Interviewer: The target is a DUF433 domain-containing protein: MKNKNPIWEDRIVTDPLILAGKPTIKGTRISVELIMELLDGGRSEADIIRRYSHITLKDIQACREYAATGVKLSNVTWADIDAIMDGKR

The starting design is a 92-residue minibinder: SIQRRIEAAEALVRRAADPAVPSATLRREHDELMRENADVLTAQERRTFSRAMSHFLSKKESPEATSAELLRSFLLVEKAAILLIEKLRALQ

This is the structural model for those sequences.
């Protein structure tokens, strides 16, 4: 049985007033997309925290887990929900 | 009232995010929410919401589900609730 306490639930927000609704780290204007691009480009978590001093390791872990879902929440319609469950998105 | 329905949809999402809330409780509250909003959501939309809830509960009860799969399924429930809330707010 895996641990079901989602790390991101209090750390990643979508707010239409912040970066047009892109997922961001709560209390910042730093997007999940930016964090994932830095990690994919080879930056360590320590380097990211050093550059963005209000971000913690748990915030970066939340970004990783959010990205692993593959769900893009902005502009999702009822039909998109069905398609995602069908494996078509 | 419209506001009460909005609060009920928000509460469903909050309780779905709580690992201590039993699946039977979530299913009962979901079914009530669908019945109470049959005048706002089409039958197809209610079927999609119910499908998302069942999908999430299946992952919640599965010992084989990864945390990413559980989270993904929860996000679909959350989005369905947001779509309902948007329709309700348009009626205020």

Where do they meet?

Designer: Binder helices 3 and 4 lie against target W78, I81 and M85, with helix 4 also reaching W8 and T69. All structures and outcomes here are computed predictions, not measurements. Mutations are always in the binder, and the partners they touch belong to the target.

Interviewer: First comes T48K+R72Q+A80E. T48 hydrogen-bonds to D82, R72 to the I84 backbone, and A80 rests on W78. Tell me if this compromises binding.

Designer: Yes, predicted binding is badly compromised, and no reliable pose emerges. New charges beside target W78 may be unwelcome, but the three effects can't be separated.

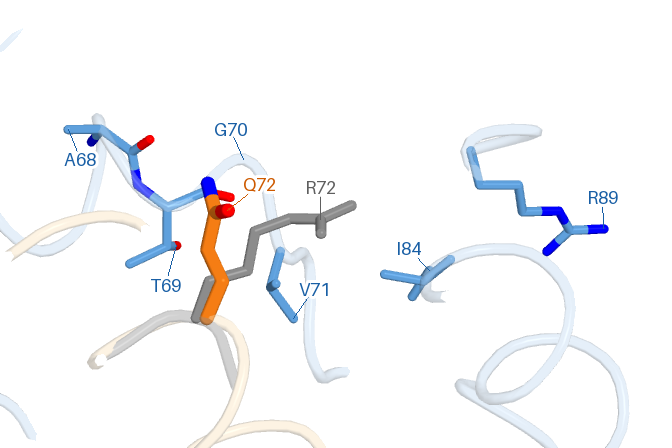
R72Q overlaid on the earlier pose near target T69, V71 and I84, with the old side chain gray, the new orange and target residues blue. Each close-up shows one of several predicted models, with close polar atoms joined by dashes; the discussion ignores those that don't recur across predictions.

Interviewer: L75 lies against T69 and L73. I need a binder at least as good as the starting design. Does L75P clear that bar?

Designer: Yes, it is predicted to far surpass it and becomes the current lead. P75 sits against I18 and L19 instead, while binder E7 and R14 reach target R43 and R51. Proline usually strains helices, but here it may favor a different seating.

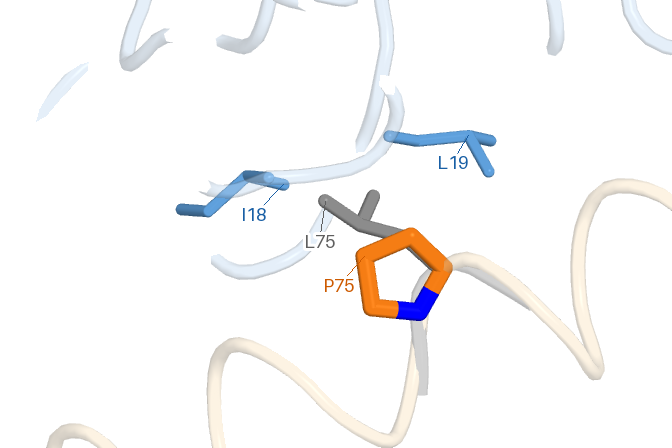
L75P by target I18 and L19, with the old binder overlaid on the new pose.

Interviewer: K79 forms a salt bridge with E33, hydrogen-bonds to S74 and touches V76 and I81. Could K79Y give a tighter hold?

Designer: No, a much looser predicted hold. Tyrosine finds hydrogen bonds around R29 and S31, but the pose shifts and binder E7 and E10 lose target R43. A neutral ring probably can't replace lysine's charge pairing.

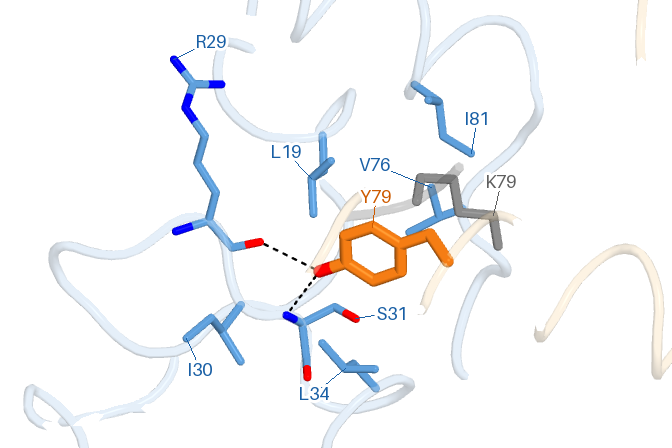
K79Y among target R29, S31, L34, V76 and I81.

Interviewer: I82 contacts E33 and L34, while R89 pairs with E37 and bonds to the D40 backbone. True or false: I82A+R89Y makes a weaker binder.

Designer: True, far weaker in the prediction. The pose moves, A82 hardly reaches the target and Y89 lies on R29. Lost bulk, lost charge or both could be responsible.

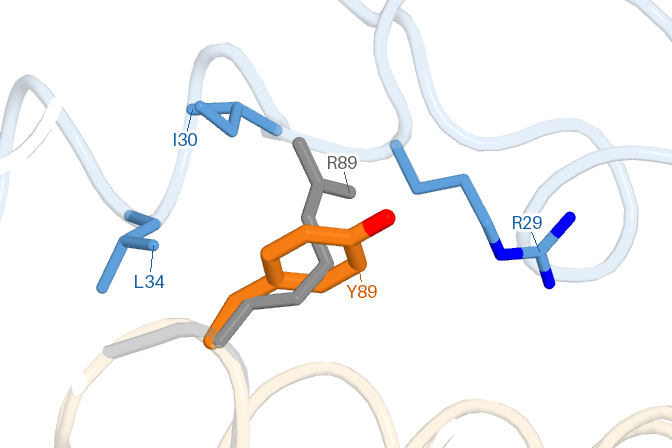
R89Y near target R29, I30 and L34, with the old binder overlaid on the new pose.

Interviewer: F74 rests on R29. Tell me if F74L compromises binding.

Designer: Yes, severely, as modelled. Leucine only grazes R29, and binder R89 loses target D40. A broad aromatic face likely suits arginine better than a shorter, branched chain.

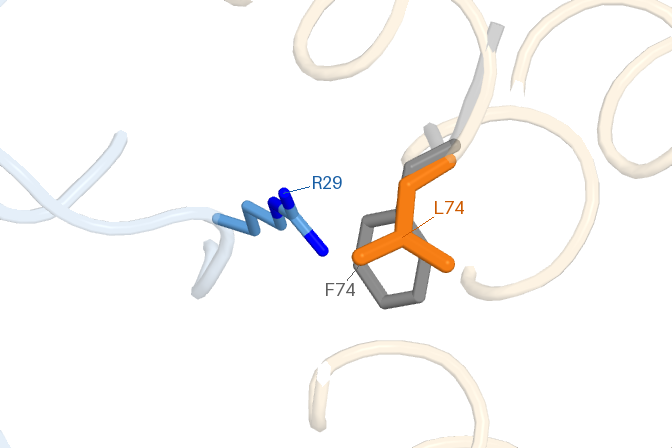
F74L beside target R29.

Interviewer: E7 pairs with R43, and R72 touches I18. Does E7Y+R72Q at least match the current lead?

Designer: Yes, and its predicted binding is better, so both mutations stay. Y7 lies against and hydrogen-bonds to target R51, Q72 bonds to the L17 backbone, and binder E10 gains Y52. This round can't apportion the credit.

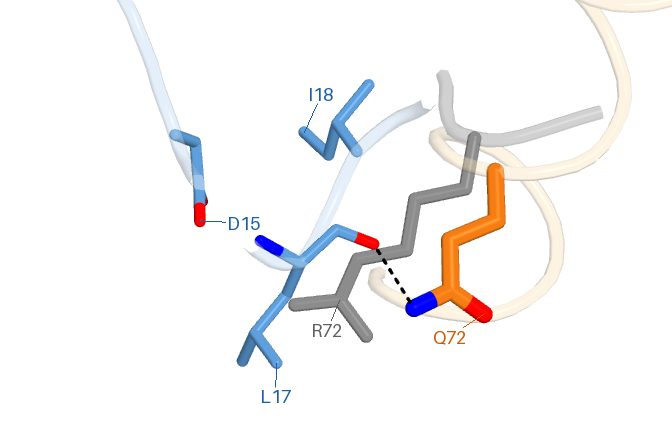
R72Q near target D15, L17 and I18.

Interviewer: P75 now touches L19. Could going back with P75L tighten the hold?

Designer: No, the computed hold is looser. Leucine keeps L19 and adds T24, though binder Y7 loses its hydrogen bond. The contacts don't clearly explain this, but proline has now beaten leucine in two backgrounds, perhaps through backbone shape.

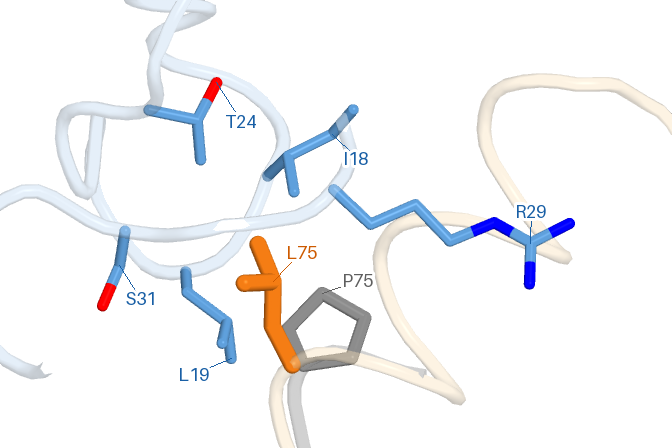
P75L near target I18, L19 and T24.

Interviewer: Next is Y7E+E78Q+L88H. Y7 contacts target R51, E78 pairs with K22 and hydrogen-bonds to S31, and L88 has no consistent partner. True or false: binding weakens.

Designer: True, it is predicted to weaken greatly. The binder docks differently, with Q78 on T14 and neither E7 nor H88 holding steady contact. I suspect the lost charge at binder position 78, though that isn't isolated.

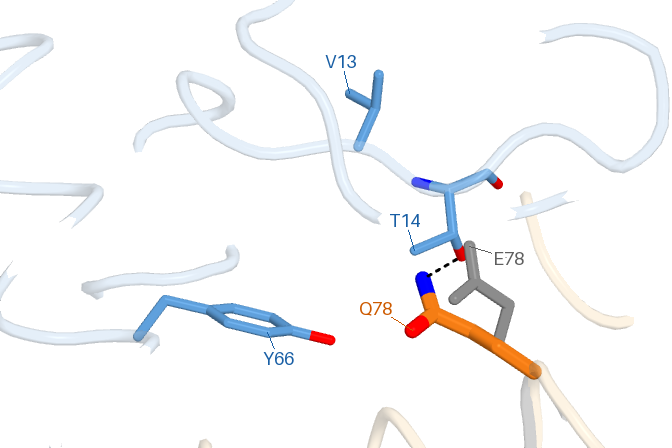
E78Q near target V13, T14 and Y66, with the old binder overlaid on the new pose.

Interviewer: E45 hydrogen-bonds to W78, F56 brushes R29 and L71 touches I18. Tell me if E45D+F56Y+L71F compromises binding.

Designer: Yes, predicted binding drops. D45 and F71 keep their partners and Y56 bonds to R29, while binder Y7 loses its hydrogen bond. Those small changes offer no clear explanation.

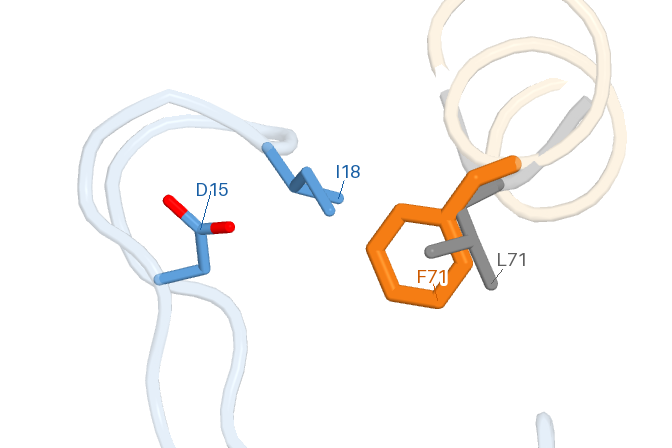
L71F beside target D15 and I18.

Interviewer: K79 still engages E33, S74, V76 and I81. I need to equal the current lead. Does K79G manage it?

Designer: No, the prediction falls far short. Glycine scarcely touches the target, the pose shifts and binder E10 loses L38 and R43. Together with the tyrosine result, this suggests the position needs a long, positive side chain.

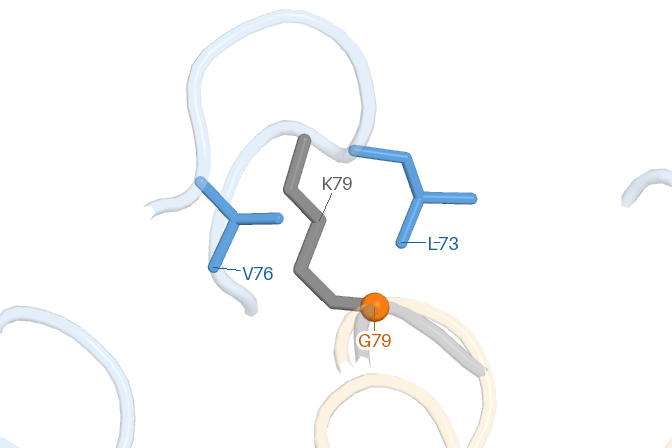
K79G near target L73 and V76, with the old binder overlaid on the new pose.

Interviewer: L70 skims R29, L84 skims W78, and E86 sits near E33 and E37. Could L70M+L84V+E86Q tighten the hold?

Designer: Yes, a tighter predicted hold, making this the current lead. M70 remains peripheral, V84 settles against W78 and Q86 hydrogen-bonds to E37, although binder Y7 loses its hydrogen bond here too. Removing a negative charge beside two target glutamates plausibly helps, but the gain belongs to the set.

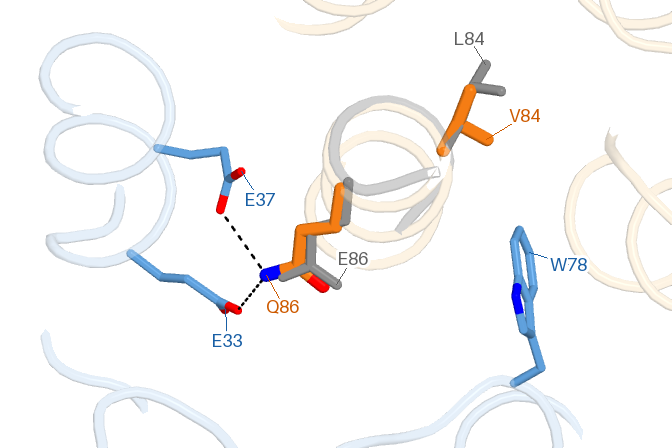
E86Q and L84V with target E33, E37 and W78.

Interviewer: E10 pairs with R43 and contacts L38 and Y52, while L76 nestles against I81, I84 and M85. True or false: E10A+L76F weakens binding.

Designer: True, the modelled loss is large, with no dependable placement on the target. Alanine can't form the salt bridge, and phenylalanine may crowd the hydrophobic patch. Either might suffice.

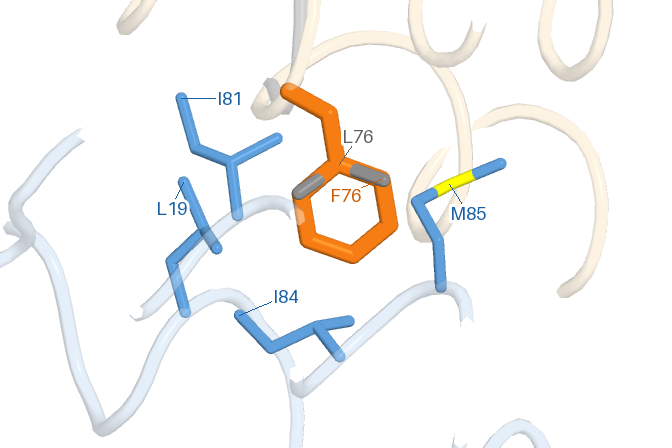
L76F overlaid on the earlier pose among target L19, I81, I84 and M85.

Interviewer: R14 lies against target R51 and Y52, despite sharing R51's charge. Tell me if R14G compromises binding.

Designer: Yes, it is expected to bind less well. Glycine hardly reaches either partner, and binder E10 loses Y52. Arginine's packing seems to outweigh the repulsion, and glycine may also loosen helix 1.

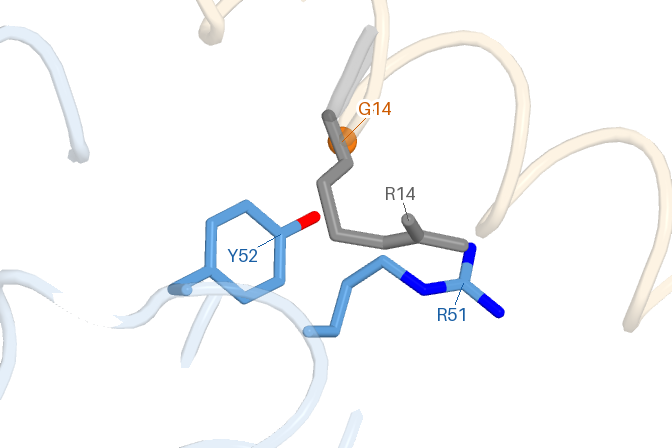
R14G beside target R51 and Y52.

Interviewer: The binder's own R51 forms salt bridges with D82 and D86 and touches M85. Is R51L at least as good as the current lead?

Designer: Yes, it roughly matches it in predicted binding, though the lead stays unchanged. Leucine gives up both bridges and only brushes M85. Perhaps they contribute little because water competes for those charges.

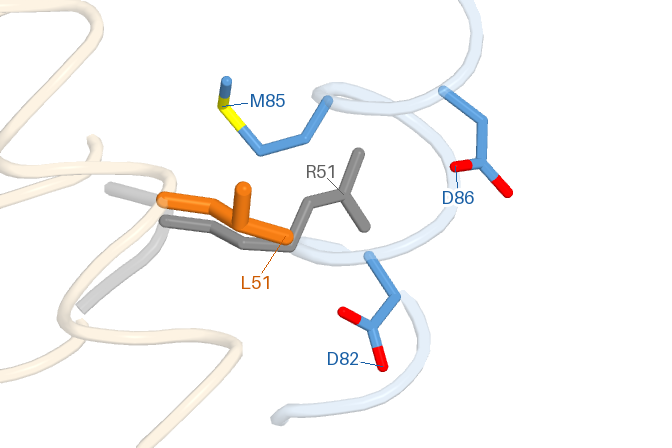
R51L near target D82, M85 and D86.

Interviewer: E10 holds R43 and Y52, L41 grazes W78, and E78 holds K22 and S31. Could E10Q+L41I+E78N give a tighter hold?

Designer: No, the predicted hold is far looser, without a trustworthy pose. Neutral amides can't form either glutamate's salt bridge, which is my likeliest explanation, though no single mutation is proven responsible.

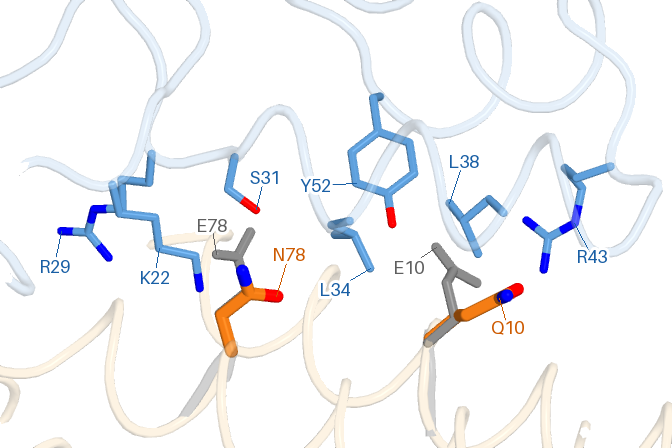
E78N and E10Q overlaid on the earlier pose near target K22, S31, R43 and Y52.

Interviewer: Q72 now only just touches L17. True or false: Q72R makes a weaker binder.

Designer: False, predicted binding barely shifts, and the lead keeps glutamine. Arginine also just skims L17. That hints that E7Y drove the earlier paired gain, although the background has since changed.

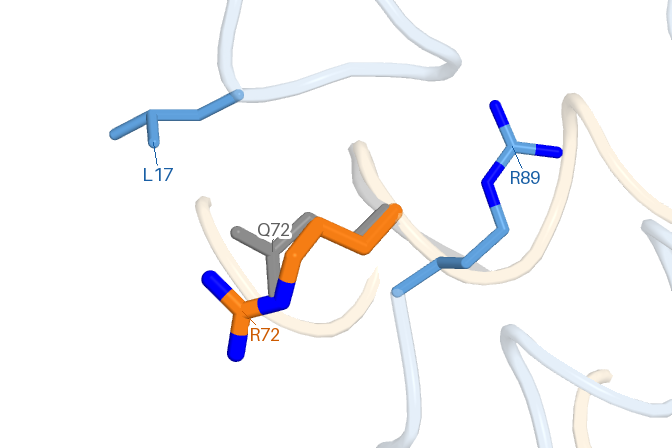
Q72R near target L17 and R89.

Interviewer: Which design is best overall?

Designer: The one carrying E7Y+L70M+R72Q+L75P+L84V+E86Q, predicted to bind far better than the start, with a confidently modelled interface: SIQRRIYAAEALVRRAADPAVPSATLRREHDELMRENADVLTAQERRTFSRAMSHFLSKKESPEATSAEMLQSFPLVEKAAILVIQKLRALQ

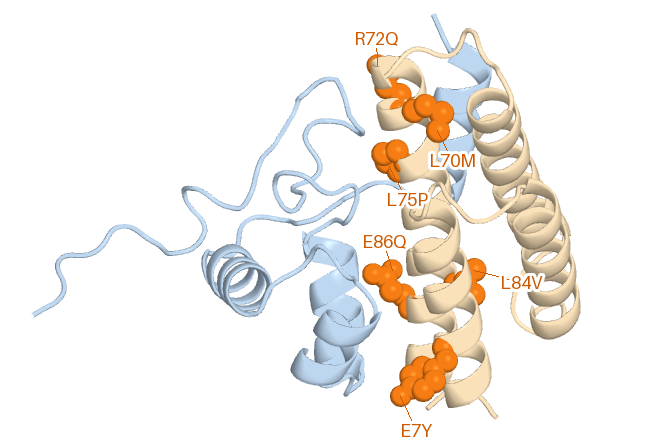
The final complex, with the target pale blue, the binder pale orange and side chains differing from the start as orange spheres.

Interviewer: What does this target want from a binder?

Designer: The predictions favor a helix 4 with aromatic F74 on target R29, proline at 75 against I18 and L19, and K79 pairing with E33. On helix 1, they favor keeping R14 against target R51 and Y52. Single mutations support each choice.

Combined mutations give less certain support for acidic binder residues at 10 and 78, facing target R43 and K22, hydrophobic L76 and I82, and positive R89 near E37. They also favor tyrosine at binder position 7, which ends up against R43, valine at 84 against W78, and neutral Q86 beside the target's glutamates. Binder positions 51 and 72 tolerate the single swaps tried.

The predictions argue against shrinking F74, putting glycine at 14 or 79, or trading away the charges at 10, 78 and 79. A new hydrogen bond alone is no reason to expect a better design.